Client: What surface of the target, thiol peroxidase, does this minibinder cover?

Consultant: A patch made mostly of loops, with some helix, where exposed hydrophobic side chains lie among charged and polar groups. All structures and binding effects here are computed predictions, with none measured in a laboratory.

Client: The target sequence is: MATITLQGNPIETNGNLPKTGEKAPDFSLAAIDLSRKSLADFEGKNLILNIFPSVDTGTCAASVKNFNKEAASLENTTILCISRDLPFAQSRFCGAEGIENVIMLSDYATGEFGKNYGLEITSGPLTGLHSRAIVIINTAGNVIYTEQVTETVNEPNYETALKAL

The starting binder is: SMEMALLFSLKSPGDLELFLREEGVSEEKIKALREKYPEMLKFMEENRDVDYLAPENAELFEKAREMMKEMYEDIEEILREN

Modelled complex:
């Protein structure tokens, strides 16, 4: 389990992110149209998993907007923005902010993605939501980059993550 | 648990009722929730635009968690039975 902070106060996760060099754990996540997406749906692509507590917060919104902007310059790469937000809330956010270049995916129903990726918050006021993290998966399905963001209200390190591609 | 996901995703009583209908919850159960939790629904509407992770809203976030907990627990139980 990882120790992270919320506004400087210690909180815990249920485990640790997958390790670089390992096969990425599979997932089953709801898209905005309520279809289910797994790793097989992205076969042959590099995947950036942009993971966060909720799009309805300033830092999470900023991360989605930043990756939406960066997506246009990335080759053979799909960006998945993953939270436990309800799919209609994700759709509301994308419509309001003009988000078209990333895929919003939701772990709302079960939380199994957060548990299997070791990033579910288990203490403090955000219990049950995802911690903030970046995971990058190459075309072969292997994890090539991870970042567990220590302070939940801070943005991830976009430049370092993108350099791992 | 879905409690924090509901807190962040449902910005208004209208959002809440729309979500419950999409999940197949009966109008009778929706009416019962509305009648049981009028102060929590009022709080939800009054704070629909609040960023609960902003540092200046830490006390409000704690209040929201405490006030909304019972209603969201009831909703989770309704969804499990549905």
């Amino acid at each position: 389990m990882a120790t992270i902070t919320l506004q400087g106060n210690p909180i815990e996760t249920n485990g640790n992110l997958p390790k670089t060099g390992e096969k990425a754990p599979d997932f089953s996540l709801a898209a905005i149209d309520l279809s289910r997406k797994s790793l097989a749906d992205f076969e042959g692509k590099n995947l950036i998993l942009n993971i966060f507590p909720s799009v309805d917060t300033g830092t999470c919104a900023a991360s989605v907007k930043n990756f939406n902007k960066e997506a246009a310059s990335l080759e053979n790469t799909t960006i998945l923005c993953i939270s436990r937000d309800l799919p209609f809330a994700q759709s509301r956010f994308c419509g309001a902010e003009g988000i078209e270049n990333v895929i919003m995916l939701s772990d709302y129903a079960t939380g199994e993605f957060g548990k299997n990726y070791g990033l579910e918050i288990t203490s403090g006021p955000l219990t049950g939501l995802h911690s903030r993290a970046i995971v990058i998966i190459n075309t072969a399905g292997n994890v090539i980059y991870t970042e567990q963001v220590t302070e939940t209200v801070n943005e991830p390190n976009y430049e370092t993550a993108l350099k791992a591609l | 648990s879905m409690e924090m996901a509901l807190l962040f995703s449902l910005k208004s009583p209208g959002d809440l009722e729309l979500f419950l209908r999409e999940e197949g919850v009966s109008e009778e159960k929706i009416k019962a929730l509305r009648e049981k939790y009028p102060e929590m629904l009022k709080f939800m509407e009054e704070n629909r635009d609040v960023d609960y992770l902003a540092p200046e809203n830490a006390e409000l976030f704690e209040k929201a968690r405490e006030m909304m907990k019972e209603m969201y627990e009831d909703i989770e139980e309704i969804l499990r039975e549905n």

Tag the variant with methionine in place of the binder's Ser9 and serine in place of Asp51: better, worse or tie?

Consultant: Far worse, by prediction, with no reliable binding pose. Ser9, in the binder's first helix, hydrogen-bonds to the backbone of target Leu86 and, through its own backbone, to target Arg92. Asp51, in a loop, rests against target Thr57 and hydrogen-bonds to the backbone of Gly58. Methionine lacks serine's hydroxyl and serine lacks aspartate's reach, so either change could cost a polar anchor.

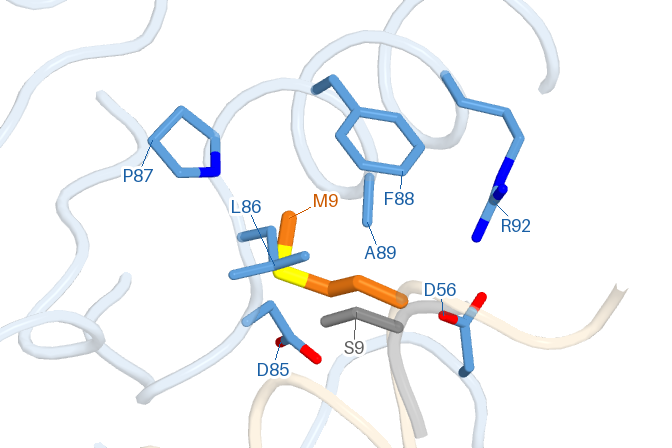
Methionine in place of Ser9, overlaid on the earlier pose near target Leu86 and Arg92, with the old side chain gray, the new one orange and target residues blue. In every panel, a dashed line is a polar contact in that particular model; the text goes by what most predictions agree on, which may be fewer bonds.

Client: Is proline in place of Ala5, with glutamate in place of Gly14, worth pursuing for binding?

Consultant: Yes, it is predicted to bind better and becomes the running best. Pro5 lies against target Arg84 as alanine does, and Glu14, like glycine, makes no lasting target contact. The contacts don't explain the gain. Proline may stiffen the start of the first helix, or glutamate may stabilize the second.

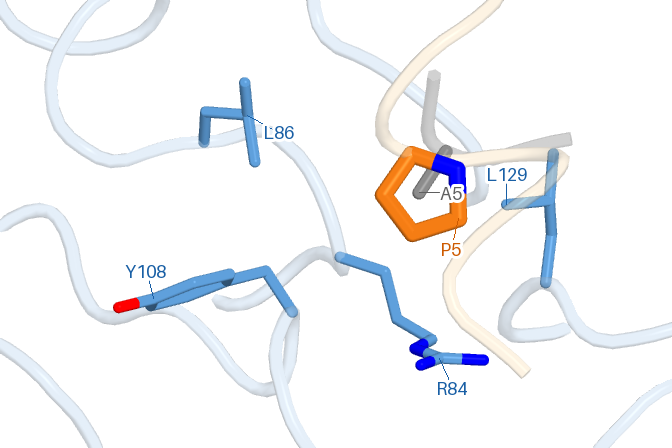
Proline in place of Ala5, near target Arg84 and Leu129.

Client: Judge alanine in place of Pro5 with methionine in place of Ser9: does binding drop?

Consultant: Yes, predicted binding drops sharply, and no pose is dependable. Alanine already fits beside target Arg84 in the starting design, so suspicion falls on Met9, which is bulkier than serine and cannot make its side-chain hydrogen bond.

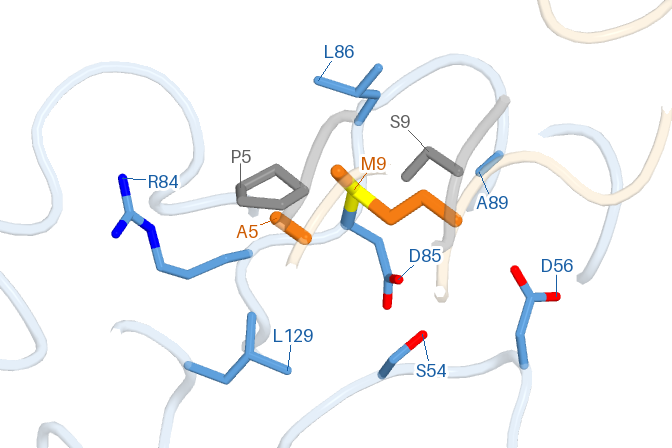
Methionine in place of Ser9 and alanine in place of Pro5, near target Arg84 and Leu86.

Client: Are arginine in place of Ser9, lysine in place of Leu53 and valine in place of Phe61 deleterious together?

Consultant: Yes, severely so in the prediction, which finds no convincing pose. The binder's loop residue Leu53 and last-helix Phe61 both cover target Leu126. Lysine brings charge to that greasy spot, valine has less reach, and arginine may be crowded beside target Leu86 and repelled by Arg92.

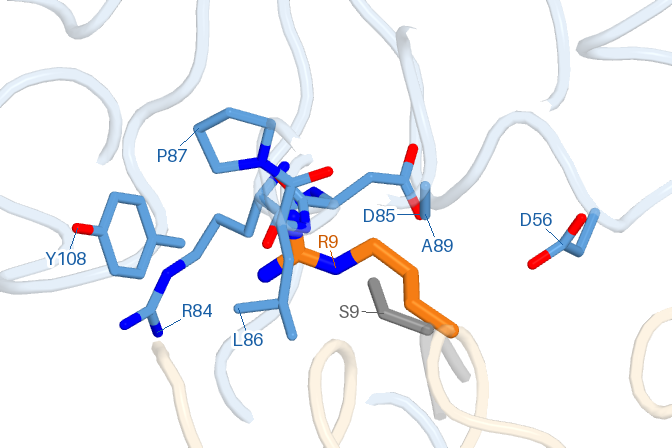
Arginine in place of Ser9, overlaid on the earlier pose near target Asp85 and Leu86.

Client: Do methionine in place of Pro5, leucine in place of Phe8, proline in place of Asp15 and alanine in place of Leu53 give the target a stronger partner than the running best?

Consultant: No, a much weaker one is predicted, with its placement uncertain. The binder's Phe8 spans target Ser54, Thr57, Leu126 and Leu129, while Asp15 forms a salt bridge with target Arg92. Proline removes that charge and may distort the second helix, and the smaller residues at 8 and 53 offer less hydrophobic cover.

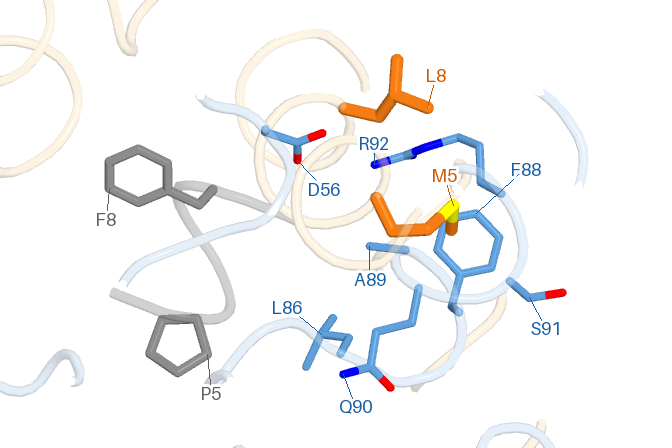
Leucine in place of Phe8 and methionine in place of Pro5, overlaid on the earlier pose with target Asp56, Leu86 and Arg92.

Client: Tell me what phenylalanine in place of Met4, valine in place of Leu60, glutamate in place of Arg65 and lysine in place of Glu76 do to affinity.

Consultant: They lower predicted affinity greatly, leaving no settled pose. The binder's Met4 meets the target's leucine loop at Leu129, and Arg65 leans on target Pro125. A rigid ring or shorter acid may fit poorly there. Positions 60 and 76 lack steady target contacts but could affect the fold.

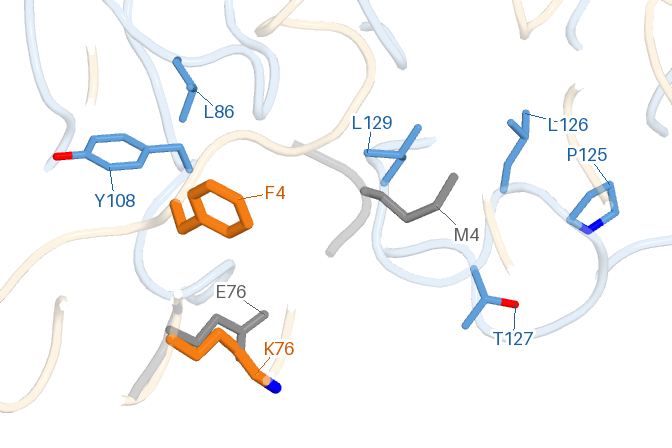
Phenylalanine in place of Met4 and lysine in place of Glu76, overlaid on the earlier pose with target Leu126 and Leu129.

Client: How would you tag leucine in place of Pro55 with tryptophan in place of Arg65?

Consultant: Much worse, as modelled, without a trustworthy pose. The binder's Pro55 touches target Gln7 and may shape the loop carrying Asp51 and Leu53. Leucine could loosen that loop, or tryptophan could be too broad beside target Pro125.

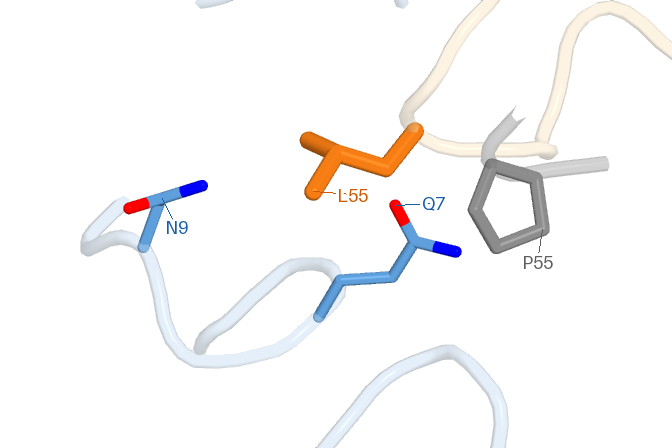
Leucine in place of Pro55, near target Gln7 and Asn9.

Client: Is lysine in place of Met4, with serine in place of Leu53, worth pursuing?

Consultant: No, it is expected to bind far worse, and its pose is unresolved. Both original side chains sit against the target's leucine loop. Charged or small polar replacements probably cover that nonpolar surface poorly.

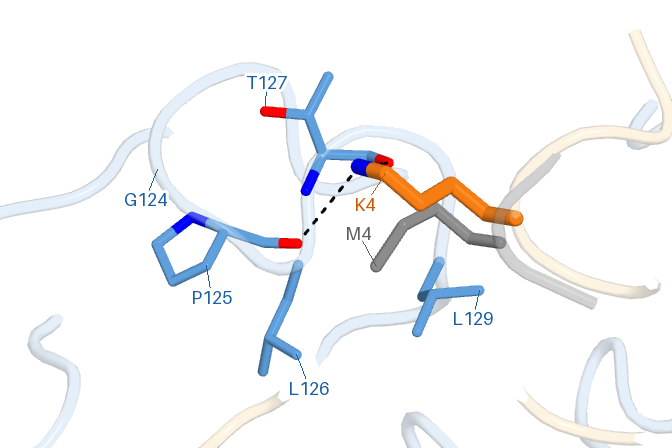
Lysine in place of Met4, near target Leu126 and Leu129.

Client: Does binding drop with alanine in place of Ser9, valine in place of Lys11, valine in place of Leu53 and isoleucine in place of Pro55?

Consultant: Yes, computed binding falls steeply, with no clear pose. Alanine removes the hydroxyl facing target Leu86, and valine removes the charge of Lys11, which grazes target Asp56 and Arg92. The branched residues at 53 and 55 may also reshape the binder loop beside target Gln7.

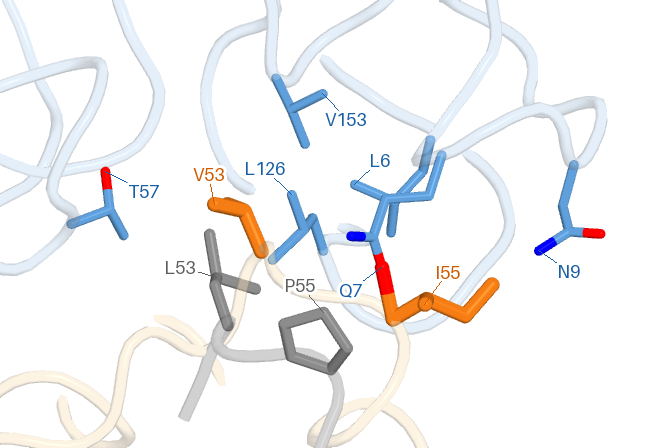
Valine in place of Leu53 and isoleucine in place of Pro55, near target Gln7, Thr57 and Leu126.

Client: Is it deleterious to put tryptophan in place of Phe8, threonine in place of Asp15, aspartate in place of Glu22 and glutamate in place of Phe61?

Consultant: Yes, highly deleterious by prediction, and no pose is credible. Tryptophan may overfill the Phe8 site, threonine gives up the salt bridge to target Arg92, and glutamate sets a charge against target Pro125 and Leu126. Glu22 only brushes target Phe88, so shortening it may matter less.

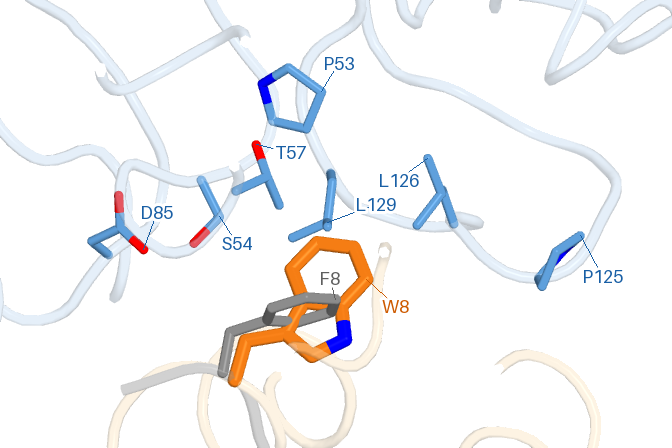
Tryptophan in place of Phe8, overlaid on the earlier pose near target Ser54, Thr57, Leu126 and Leu129.

Client: Do glutamate in place of Ser9, methionine in place of Leu18 and isoleucine in place of Leu60 make a stronger partner?

Consultant: No, a far weaker predicted partner, with no assured placement. The binder's Leu18 touches target Phe88, while Leu60 has no steady target contact. Both changes are conservative, so I suspect the long, charged glutamate in serine's spot against target Leu86.

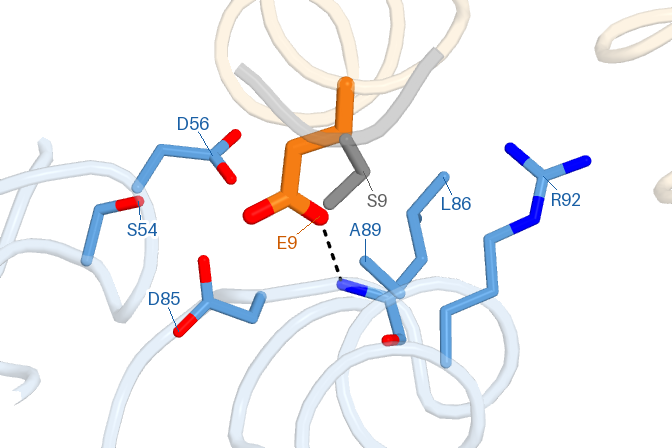
Glutamate in place of Ser9, near target Asp85, Leu86 and Arg92.

Client: What do aspartate in place of Ser9, glycine in place of Asp15 and tryptophan in place of Phe61 do to affinity?

Consultant: They lower modelled affinity drastically, and the pose is in doubt. Aspartate cannot donate a hydrogen bond as serine's hydroxyl can. Glycine loses the salt bridge to target Arg92, and tryptophan may crowd target Pro125.

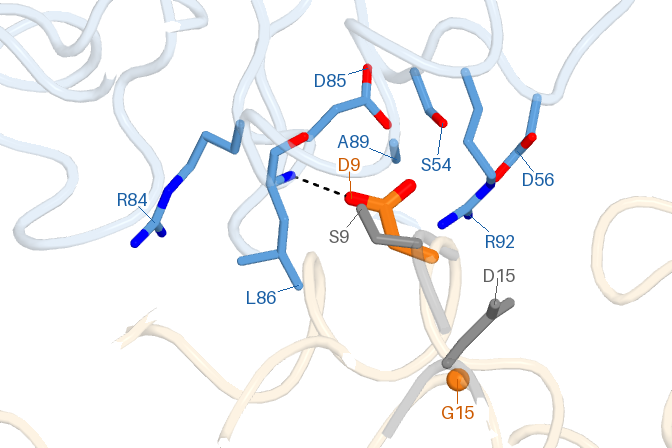
Aspartate in place of Ser9 and glycine in place of Asp15, near target Leu86 and Arg92.

Client: Tag threonine in place of Ser9 with methionine in place of Leu18.

Consultant: Far worse in the prediction, though it keeps a pose. Thr9 sits against target Asp85, Leu86 and Ala89 but loses both the Leu86 and Arg92 hydrogen bonds. Met18 leaves target Phe88, and elsewhere the binder's Arg65 leaves Pro125 while its Phe19 gains Tyr108. Even one added methyl may displace the hydroxyl at position 9, although Met18 could contribute to the loss.

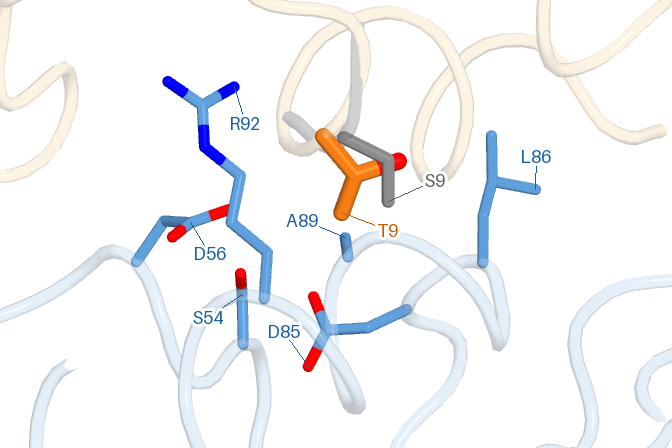
Threonine in place of Ser9, near target Asp85, Leu86 and Ala89.

Client: Are leucine in place of Met2, methionine in place of Glu22, phenylalanine in place of Leu41 and histidine in place of Lys69 worth pursuing together?

Consultant: Yes, this variant is predicted to bind better and is the new running best. Leu2 keeps the contact with target Tyr108, Met22 still just skims Phe88, and positions 41 and 69 have no steady target contact. The binder's Ser1 even loses its backbone hydrogen bond to target Arg84, and Leu10 leaves Leu86. The contacts leave this gain unexplained.

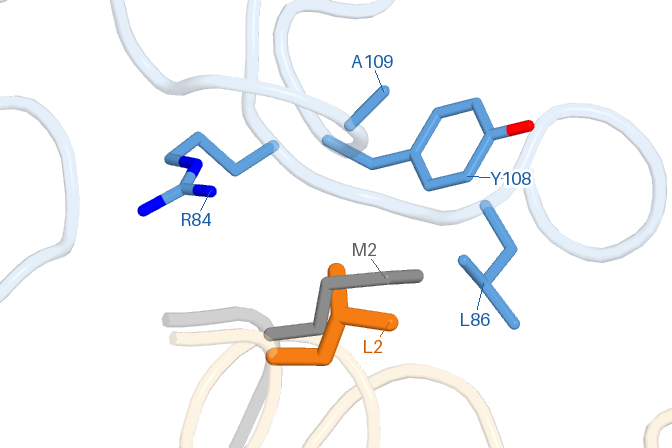
Leucine in place of Met2, near target Arg84 and Tyr108.

Client: Judge methionine in place of Leu2, glutamate in place of Leu18 and phenylalanine in place of Met40: does binding drop?

Consultant: No, predicted binding climbs, making this the running best. Met2 stays on target Tyr108, and Glu18 reaches Phe88, which Leu18 no longer steadily touches. Phe40 makes no lasting target contact. The binder's Ser1 regains its bond to Arg84, and Met22 settles against Phe88 and Tyr108, though Leu10 leaves Phe88. Better coverage of those target rings may help, but no single change can be credited.

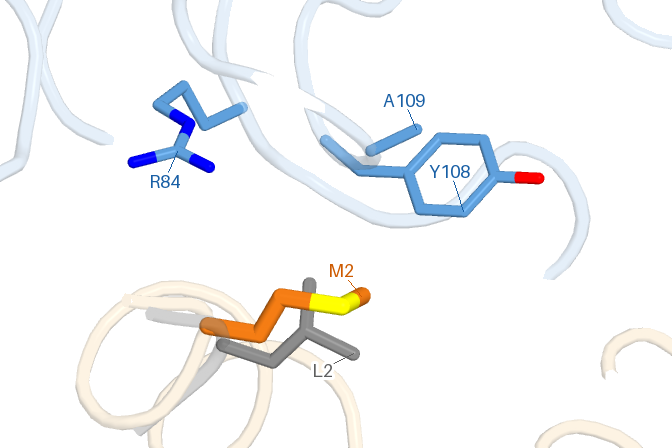
Methionine in place of Leu2, near target Arg84 and Tyr108.

Client: Is leucine in place of Phe8, with tyrosine in place of Phe19, deleterious?

Consultant: Yes, it is predicted to weaken binding. Leu8 keeps target Ser54 and Leu129 but loses Thr57 and Leu126, whereas Tyr19 retains Leu86 and Phe88. Leucine seems too small to span the site, although tyrosine's hydroxyl could also carry a cost.

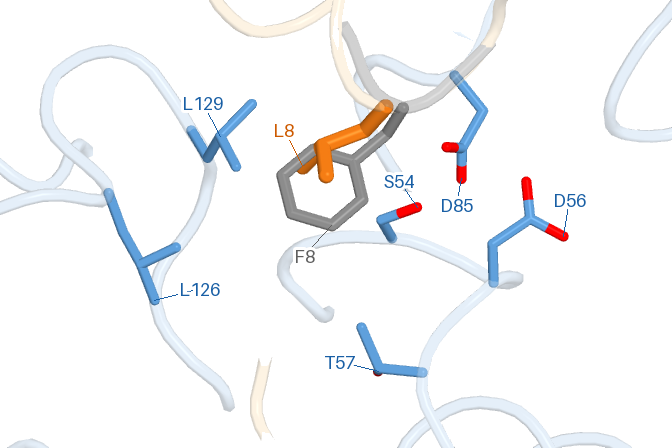
Leucine in place of Phe8, near target Ser54, Thr57, Leu126 and Leu129.

Client: Do isoleucine in place of Pro5, serine in place of Phe8, glutamate in place of Met22 and asparagine in place of Leu53 give a stronger partner?

Consultant: No, a much weaker one is computed, with no firm pose. Serine and asparagine probably uncover target Thr57 and Leu126. Glutamate puts charge beside target Phe88 and Tyr108, though earlier designs tolerate it, and isoleucine alters the fit against Arg84 and Leu129.

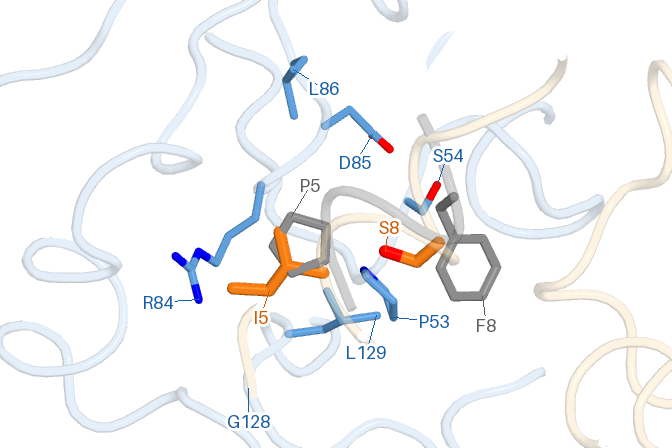
Serine in place of Phe8 and isoleucine in place of Pro5, overlaid on the earlier pose near target Ser54, Arg84 and Leu129.

Client: Tell me what leucine in place of Met4, tyrosine in place of Leu7 and alanine in place of Glu18 do to affinity.

Consultant: They lower expected affinity sharply, with no reliable pose. Branched leucine may fit target Leu129 less well than flexible methionine, and alanine may fall short of Phe88. Leu7 has no steady target contact, but tyrosine might disturb the binder's own packing.

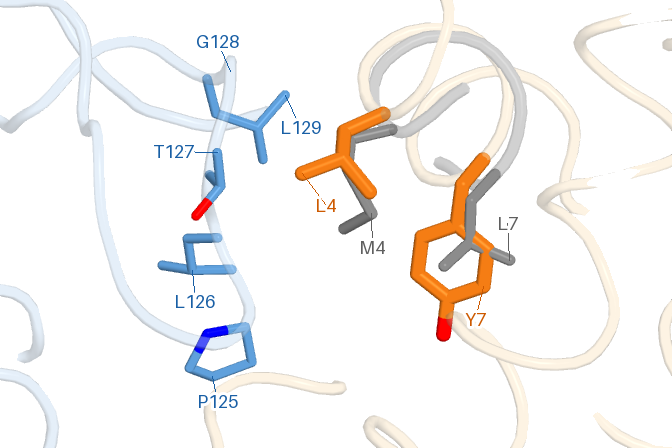
Leucine in place of Met4 and tyrosine in place of Leu7, near target Leu126 and Leu129.

Client: Which design is best overall?

Consultant: The one carrying Pro5, Glu14, Glu18, Met22, Phe40, Phe41 and His69, with Met2 restored. It is predicted to bind far better than the start, with a confidently modelled interface. Its sequence is: SMEMPLLFSLKSPEDLEEFLRMEGVSEEKIKALREKYPEFFKFMEENRDVDYLAPENAELFEKAREMMHEMYEDIEEILREN

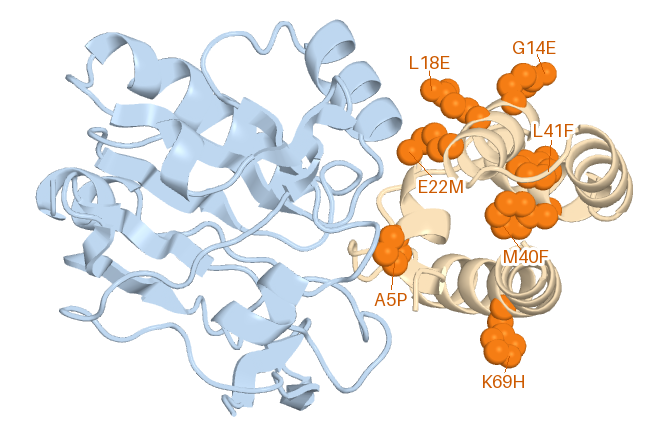
The final complex, with the target pale blue, the binder pale orange and side chains that differ from the start as orange spheres.

Client: So what does this target want from a binder?

Consultant: The predictions favor two hydrophobic clusters. The binder's Met4, Phe8, Leu53 and Phe61 cover the target's loop from Pro125 to Leu129, with phenylalanine apparently well sized at position 8. Met2, Leu6, Phe19 and Met22 cover target Leu86, Phe88 and Tyr108.

They also favor precise polar anchors: a small serine at 9 for the backbone of target Leu86, Asp15 and Lys11 for salt bridges to target Arg92 and Asp56, and Asp51 for the backbone of target Gly58.

They argue against replacing Ser9, shrinking or adding polarity to the cluster over the target's leucine loop, and removing the acid at 15. Because every variant combines changes, these preferences are inferences. The predicted gains come with that core intact and changes at its rim or away from the target.